Designing a helical minibinder for a response regulator receiver domain

A protein surface that mixes greasy side chains with charges of both signs poses a difficult problem: a binder must cover the former without leaving the latter buried and unpaired. Such was the site on this target, a response regulator receiver domain-containing protein from Chitinasiproducens palmae. No experimental measurements were used, so all structures and binding effects are computational predictions.

Target sequence: MDSYPNLQDVTLLIVEDDDSTRDALGAVFETAGMQPLFASDAEDGILLAESASPDAVICDIGLPGMDGYYFVQRLRDHELRNGLMPSVAIALTGAVSDVARLRSMAEGFDHFVEKPVRPEDLLGLLSHGLRKRRAG

Starting binder: SMTPEEKKREKERRKRELTEAFVEYVLEGLQAIVDEFEELKASGKAGDREAVEKFLRAAAYNLRWIKALYDEFVEIYREIEALQ

Co-folded model of the target and the binder:
């Protein structure tokens, strides 16, 4: 068992178009006791978020077609309309800039992380965010 | 490595770009509110509860978005200022 017991049985939605990245993240999160769900684009991600109401989401901003900002806007709208507690949402970005940070946080992400990302760093962010969500 | 003058120019560049983006995003939110208000005026339904409630929902959404932009802008700006 890892050092993050509050991740056990947490439903996590991963929205990422690169297959190898999705598989690598999924393997780490499954080992941590989480229940990952996968989408390769924003529209499929929205359908999964609406059907599964995940506790946490990791989403690449730079998705082909509809981007991660589109995804998070729909996610937050769904949560608000249905009286759901906001999921912990982490943005993955290929480029870090002050403007990208401004946009991602304003659109509803709780954190943003530059790619390439170490899955271990995501575990810490998820654990912290879910602890705050539960306490509040 | 960057000289002190280059570091100062980089900080000023980051602050300028951030401020320009912030202003543009705020203007988008304000324009959305204005557009909703002009629609309400043009409809002649300012006395209609449903039409006013639609306007109020749109305005509240955009004001919350502007507030979120402001809060994040202030945080990033402070971080840039704190760089050595």
């Amino acid at each position: 068992m890892d050092s993050y017991p509050n991740l056990q049985d947490v439903t996590l939605l991963i929205v990422e178009d690169d297959d190898s990245t999705r598989d690598a993240l999924g393997a780490v999160f499954e080992t941590a006791g989480m229940q990952p769900l996968f989408a390769s684009d924003a529209e499929d991600g929205i359908l999964l978020a609406e059907s599964a109401s995940p506790d946490a989401v990791i989403c690449d901003i730079g998705l082909p077609g509809m981007d991660g900002y589109y995804f998070v806007q729909r996610l937050r709208d769904h949560e608000l309309r249905n009286g759901l507690m906001p999921s912990v949402a982490i943005a993955l970005t290929g480029a870090v800039s002050d403007v990208a940070r401004l946009r991602s946080m304003a659109e509803g992400f709780d954190h943003f992380v530059e790619k390439p990302v170490r899955p271990e760093d995501l575990l810490g962010l998820l654990s912290h965010g879910l602890r705050k969500r539960r306490a509040g | 490595s960057m000289t002190p003058e280059e570091k100062k120019r980089e900080k000023e560049r980051r602050k300028r770009e951030l401020t320009e983006a912030f202003v543009e995003y705020v203007l988008e939110g304000l324009q959305a509110i204005v557009d909703e208000f002009e629609e309400l005026k043009a409809s002649g339904k300012a006395g209609d509860r449903e039409a006013v409630e639609k306007f109020l929902r749109a305005a509240a959404y955009n004001l919350r978005w502007i507030k979120a932009l402001y809060d994040e802008f202030v945080e990033i700006y402070r971080e840039i200022e704190a760089l050595q």

Two binder helices lay against the target helix bearing Asp98, Val99, Arg101, Leu102, Arg103, Met105 and Ala106. Each variant was compared with the template, the best design up to that point, and every change was made in the binder.

The first variant changed Tyr25 to Leu and Ile76 to Arg. Tyr25 had rested on target Leu102 and Arg103, and Ile76 on target Asp98, Arg101 and Leu102. Predicted affinity decreased sharply, and no reliable pose emerged. An arginine beside the target's Arg101 may have been repelled, though the lost ring could also have mattered.

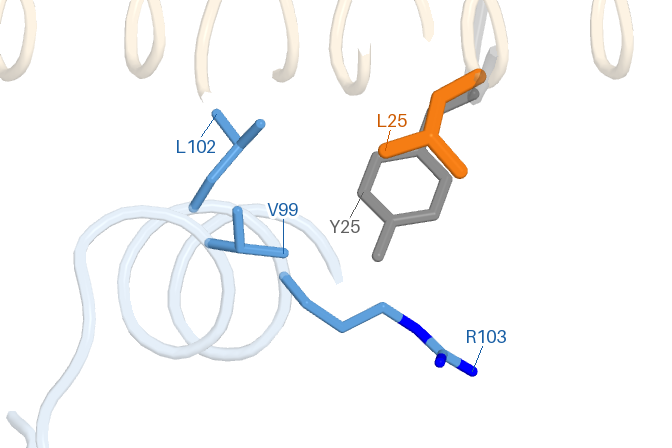
Tyr25 to Leu, overlaid on the template's pose, with the old side chain gray, the new one orange and target Val99, Leu102 and Arg103 blue. Throughout, dashed lines are the polar contacts of just the one model drawn; the text counts only contacts that most of the models share.

Tyr25 to Leu was then paired with Ser1 to Gly, at a terminus with no steady target contact. This was a poorer predicted binder. Leu25 kept target Leu102 but lost Arg103, suggesting that it covered too little surface.

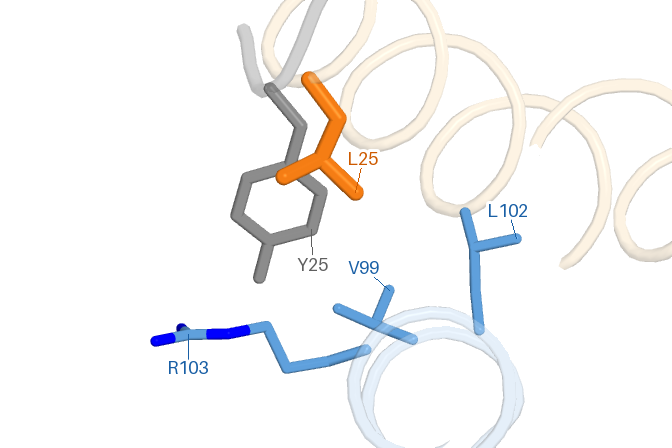
Tyr25 to Leu beside target Val99, Leu102 and Arg103.

Ala32 to Lys altered a first-helix residue with no lasting hold on the target. The change was predicted to be beneficial and entered the template. Lys32 made no steady contact either; binder Ala58 now met target Leu80, but the contacts offered no direct explanation.

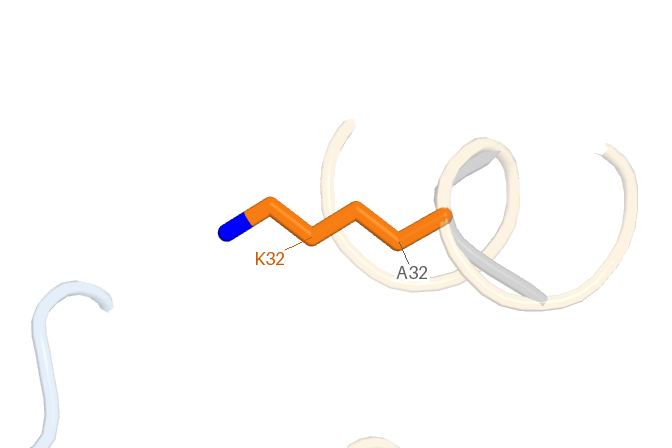
Ala32 to Lys, with the old binder overlaid on the new pose and no target residue close enough to draw.

Next came Tyr61 to Leu with Ile80 to Val. Tyr61 had lain against target Arg76 and Leu80, while Ile80 only grazed target Asp98. The pair was predicted to destabilize the complex. Leu61 merely brushed Leu80, and binder Trp65 shifted from target Arg76 toward Ala106. Leucine probably lacked the ring's reach.

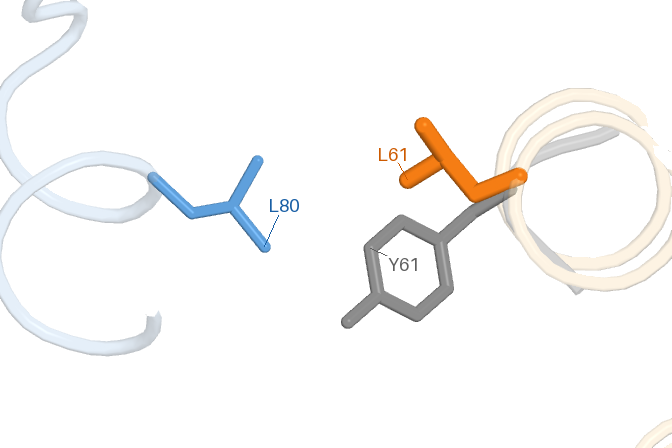
Tyr61 to Leu near target Leu80, with the old binder overlaid on the new pose.

Ala21 to Gly and Tyr25 to Arg replaced residues touching, respectively, target Val99 and target Leu102, Arg103 and Ala106. The result was a far poorer predicted binder that could not be placed with confidence. Glycine tends to weaken helices, and arginine would bring positive charge near Arg103; either could have been responsible.

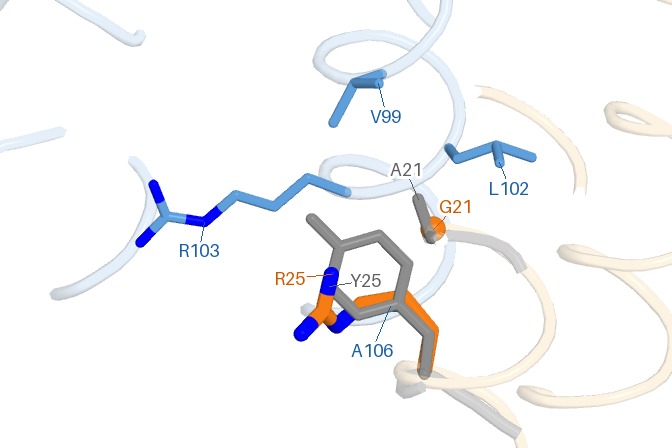
Tyr25 to Arg and Ala21 to Gly, overlaid on the template's pose, near target Val99, Leu102, Arg103 and Ala106.

Another variant combined Glu72 to Asp with Ile76 to Phe. Glu72 had formed a salt bridge with target Arg101 and touched Met105, and Ile76 had contacted target Asp98 and Arg101. Predicted affinity fell steeply, leaving no trustworthy pose. Aspartate may have been too short, or phenylalanine too bulky.

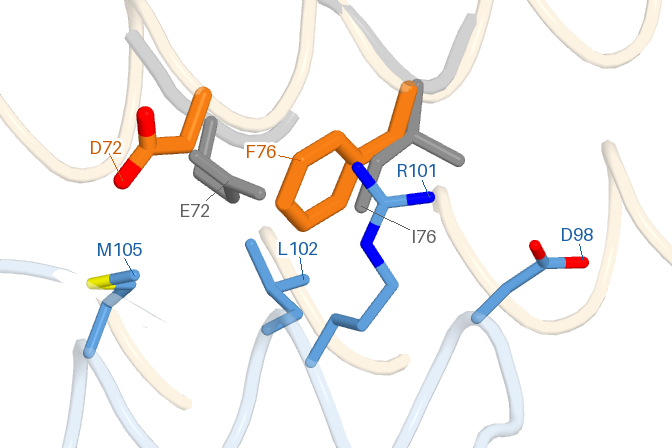
Ile76 to Phe and Glu72 to Asp near target Asp98, Arg101, Leu102 and Met105.

Leu69, which sat against target Leu102 and Ala106, was changed to Asp. This was predicted to be deleterious, and the template stood. Asp69 kept the same neighbors, so the likely cost was stripping water from a carboxylate with no positive partner.

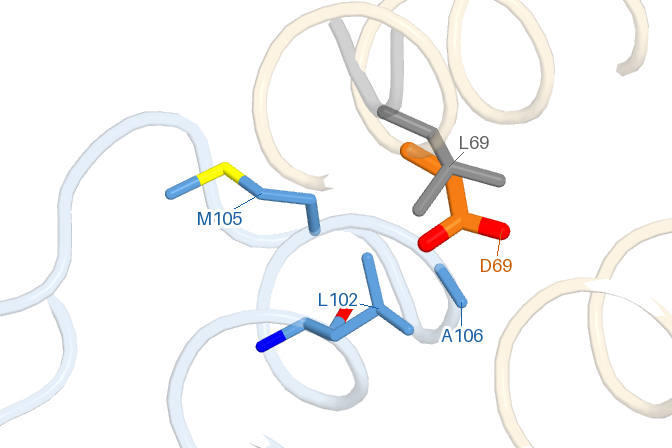
Leu69 to Asp beside target Leu102, Met105 and Ala106.

Arg64 to Met, Phe73 to His and Glu79 to Arg came together. Arg64 had touched target Pro86 and paired with Asp110, Phe73 had skimmed target Leu102, and Glu79 had paired with target Arg101. The combination was predicted to destabilize the complex greatly. Met64 lost steady contact, His73 stayed marginal, and Arg79 faced the like charge of Arg101. Breaking the salt bridges and adding repulsion plausibly accounted for the loss.

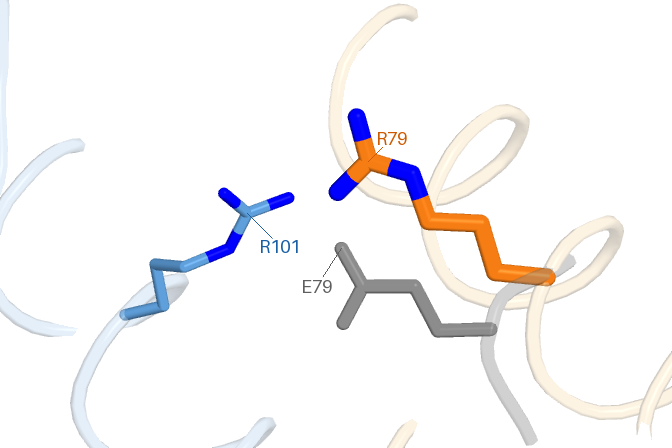
Glu79 to Arg beside target Arg101.

Trp65 to Leu was combined with Phe73 to Trp. Trp65 had leaned on target Arg76, Gly108 and Asp110, whereas Phe73 hardly reached target Leu102. Predicted affinity increased, and both changes were carried forward. Leu65 settled against target Met105 and Ala106, binder Leu69 also reached Met105, and Trp73 remained peripheral. Better nonpolar packing was a possible cause, although neither change was tested alone.

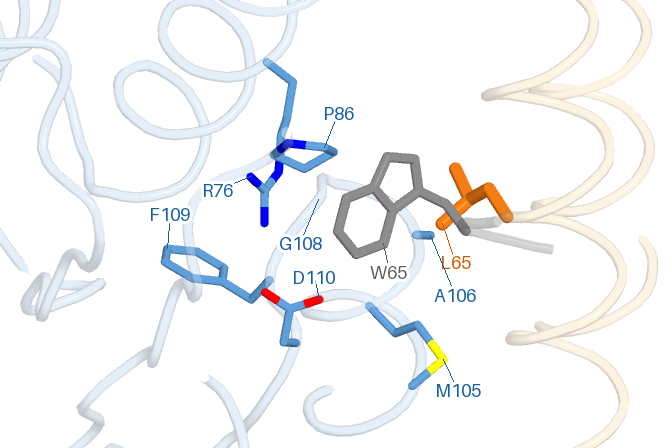
Trp65 to Leu among target Arg76, Pro86, Met105, Ala106, Gly108, Phe109 and Asp110.

The following variant changed Arg16 to Lys and Leu65 to Phe. Arg16 had no steady target contact, and Leu65 had covered target Met105 and Ala106. It was a poorer predicted binder. Phe65 turned toward target Arg76 and Gly108, much as tryptophan had, and binder Leu69 lost Met105. An aromatic ring seemed ill suited to this spot.

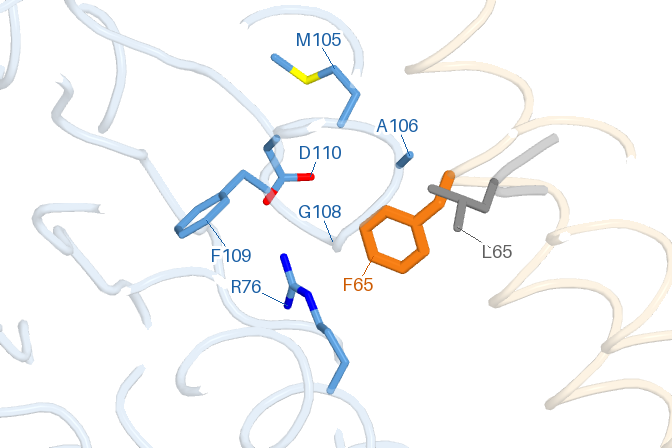
Leu65 to Phe among target Arg76, Met105, Ala106, Gly108, Phe109 and Asp110.

Tyr25 to Phe, Ala58 to Phe and Leu65 to Arg were then made together. On the target, Tyr25 had touched Leu102, Arg103 and Ala106, Ala58 had grazed Leu80, and Leu65 had met Met105 and Ala106. The set was predicted to stabilize the complex and became the template. Phe25 added Val99 to its contacts, and Phe58 rested on Leu80. Arg65, despite nearing the target's positive Arg76, formed a salt bridge with Asp110 and hydrogen bonds to the backbone of Met105 and Phe109. Arginine's long arm and several hydrogen-bond donors may suit this junction of helix and loop, but the credit could not be divided.

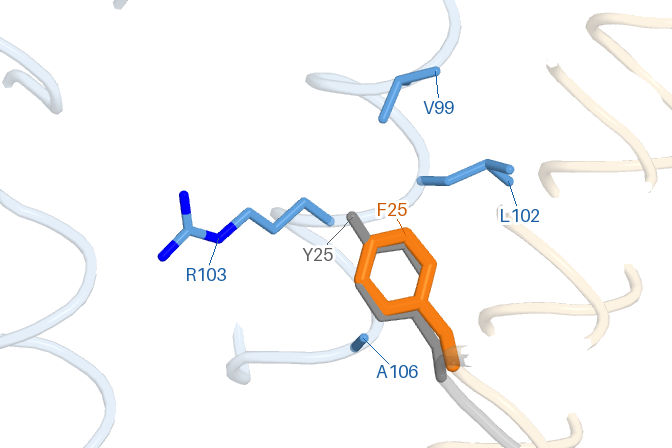
Tyr25 to Phe beside target Val99, Leu102, Arg103 and Ala106.

Phe25 to Gln and Tyr61 to Arg removed the rings lying over the target's Val99 to Ala106 patch and its Arg76 and Leu80. Predicted affinity decreased greatly. Gln25 retained only Ala106. Arg61 kept Leu80 and hydrogen-bonded to the Arg76 backbone, while binder Arg65 lost its bond to target Met105. The new hydrogen bond apparently could not replace the aromatic packing.

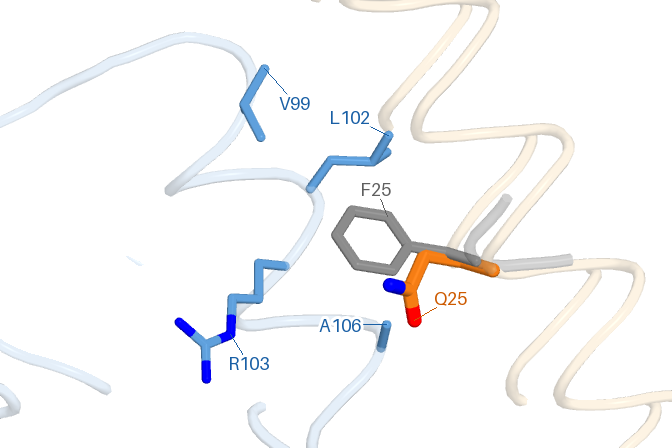
Phe25 to Gln beside target Val99, Leu102, Arg103 and Ala106.

Binder Ile80, in only glancing contact with target Asp98, was changed to Arg. The change was predicted to be deleterious. Arg80 formed a salt bridge with Asp98, but binder Arg14 lost its own, and the new charge sat near target Arg101. It appeared to have traded one ion pair for another while adding repulsion.

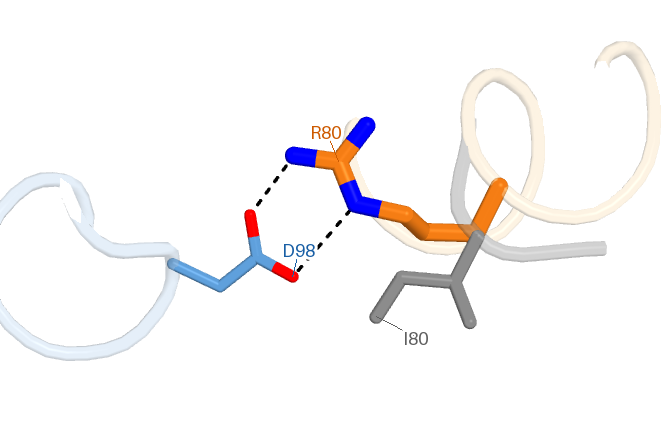
Ile80 to Arg beside target Asp98.

Ala60 to Glu affected a second-helix position without steady target contact. It was predicted to be neutral and was not kept. Glu60 also stayed clear of the target. Binder Phe58 lost target Leu80, hinting that this contact was dispensable.

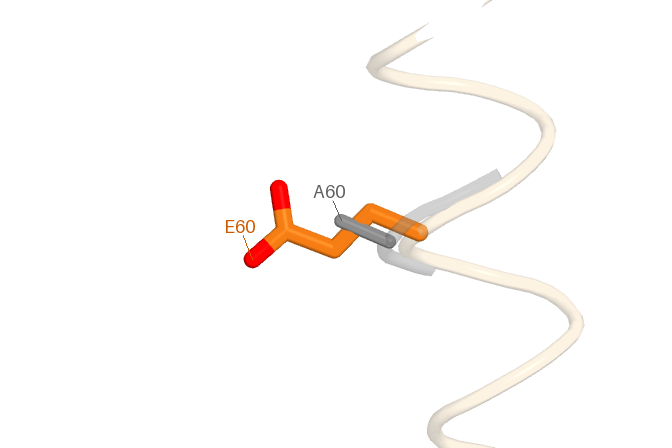
Ala60 to Glu, with no target residue close enough to draw.

Tyr61 to Ile replaced the ring resting on target Arg76 and Leu80. This made a poorer predicted binder. Ile61 held only Leu80, and binder Arg65 lost its backbone hydrogen bonds and its salt bridge to target Asp110. Tyrosine may therefore have both covered Arg76 and helped position Arg65.

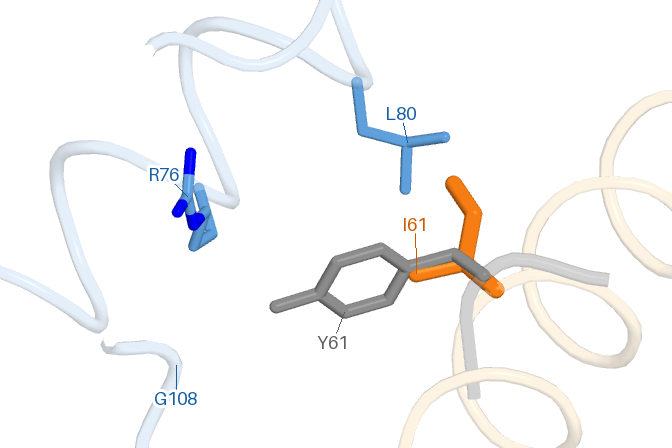
Tyr61 to Ile near target Arg76, Leu80 and Gly108.

Ala21 to Ser accompanied Ile76 to Leu. Ala21 had touched target Val99, and Ile76 target Asp98, Arg101 and Leu102. Predicted affinity decreased. Both replacements kept those neighbors, but binder Glu79 lost its salt bridge to Arg101. A hydroxyl against valine, or leucine's different branching, may have disturbed a close fit.

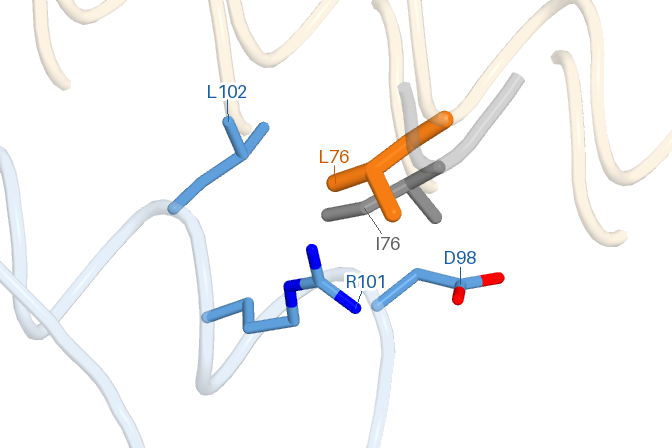
Ile76 to Leu beside target Asp98, Arg101 and Leu102.

Glu75, by now at the fringe of target Arg101, was changed to Met. Predicted affinity was essentially unchanged, and the template was retained. Met75 was equally marginal, and binder Phe58 again slipped off target Leu80. Binder Glu72 and Glu79 probably sufficed to pair with Arg101.

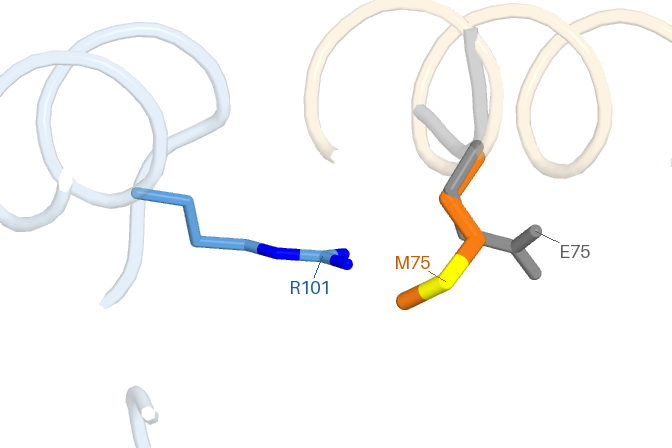
Glu75 to Met near target Arg101.

Arg14 to Lys, Leu18 to Tyr and Ala68 to Tyr were tried together. Arg14 had paired with target Asp98, Leu18 had contacted Asp98 and Leu102, and Ala68 had brushed target Met105. The combination was predicted to be strongly deleterious. Lys14 made no steady contact, Tyr68 remained peripheral, and Tyr18 kept leucine's neighbors while binder Ile76 lost Leu102. The missing salt bridge and crowding around Leu102 were both plausible causes.

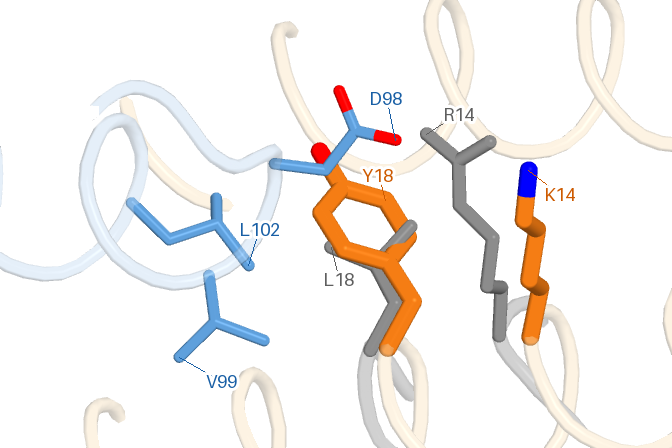
Leu18 to Tyr and Arg14 to Lys near target Asp98, Val99 and Leu102.

The best design overall carried Tyr25 to Phe, Ala32 to Lys, Ala58 to Phe, Trp65 to Arg (by way of Leu) and Phe73 to Trp. It was a far better predicted binder than the starting design, with a confidently modelled interface.

Final binder: SMTPEEKKREKERRKRELTEAFVEFVLEGLQKIVDEFEELKASGKAGDREAVEKFLRFAAYNLRRIKALYDEWVEIYREIEALQ

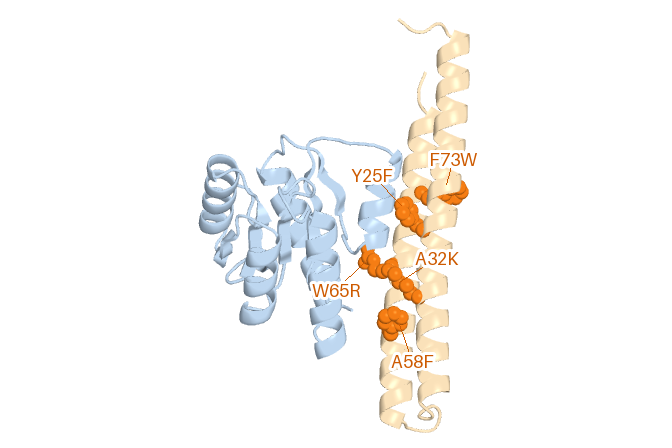
The final complex, with the target pale blue, the binder pale orange and side chains differing from the start as orange spheres.

For this target, the predictions favored a nonpolar center over Val99, Leu102 and Ala106, supplied by binder Leu18, a small Ala21, an aromatic ring at 25, Leu69 and Ile76. Around it they favored matched charges: binder Arg14 for target Asp98, binder Glu72 and Glu79 for target Arg101, and binder Arg65 for target Asp110 and the nearby backbone. Binder Tyr61 was preferred over target Arg76 and Leu80, while binder positions 60 and 75 tolerated the changes tried. The predictions disfavored a carboxylate in the nonpolar center, positive charge near target Arg101, loss of the rings at binder 25 and 61, and extra bulk at binder 18 or 76. Many of these preferences came from combined changes and are less certain than those isolated at positions 61, 69 and 80.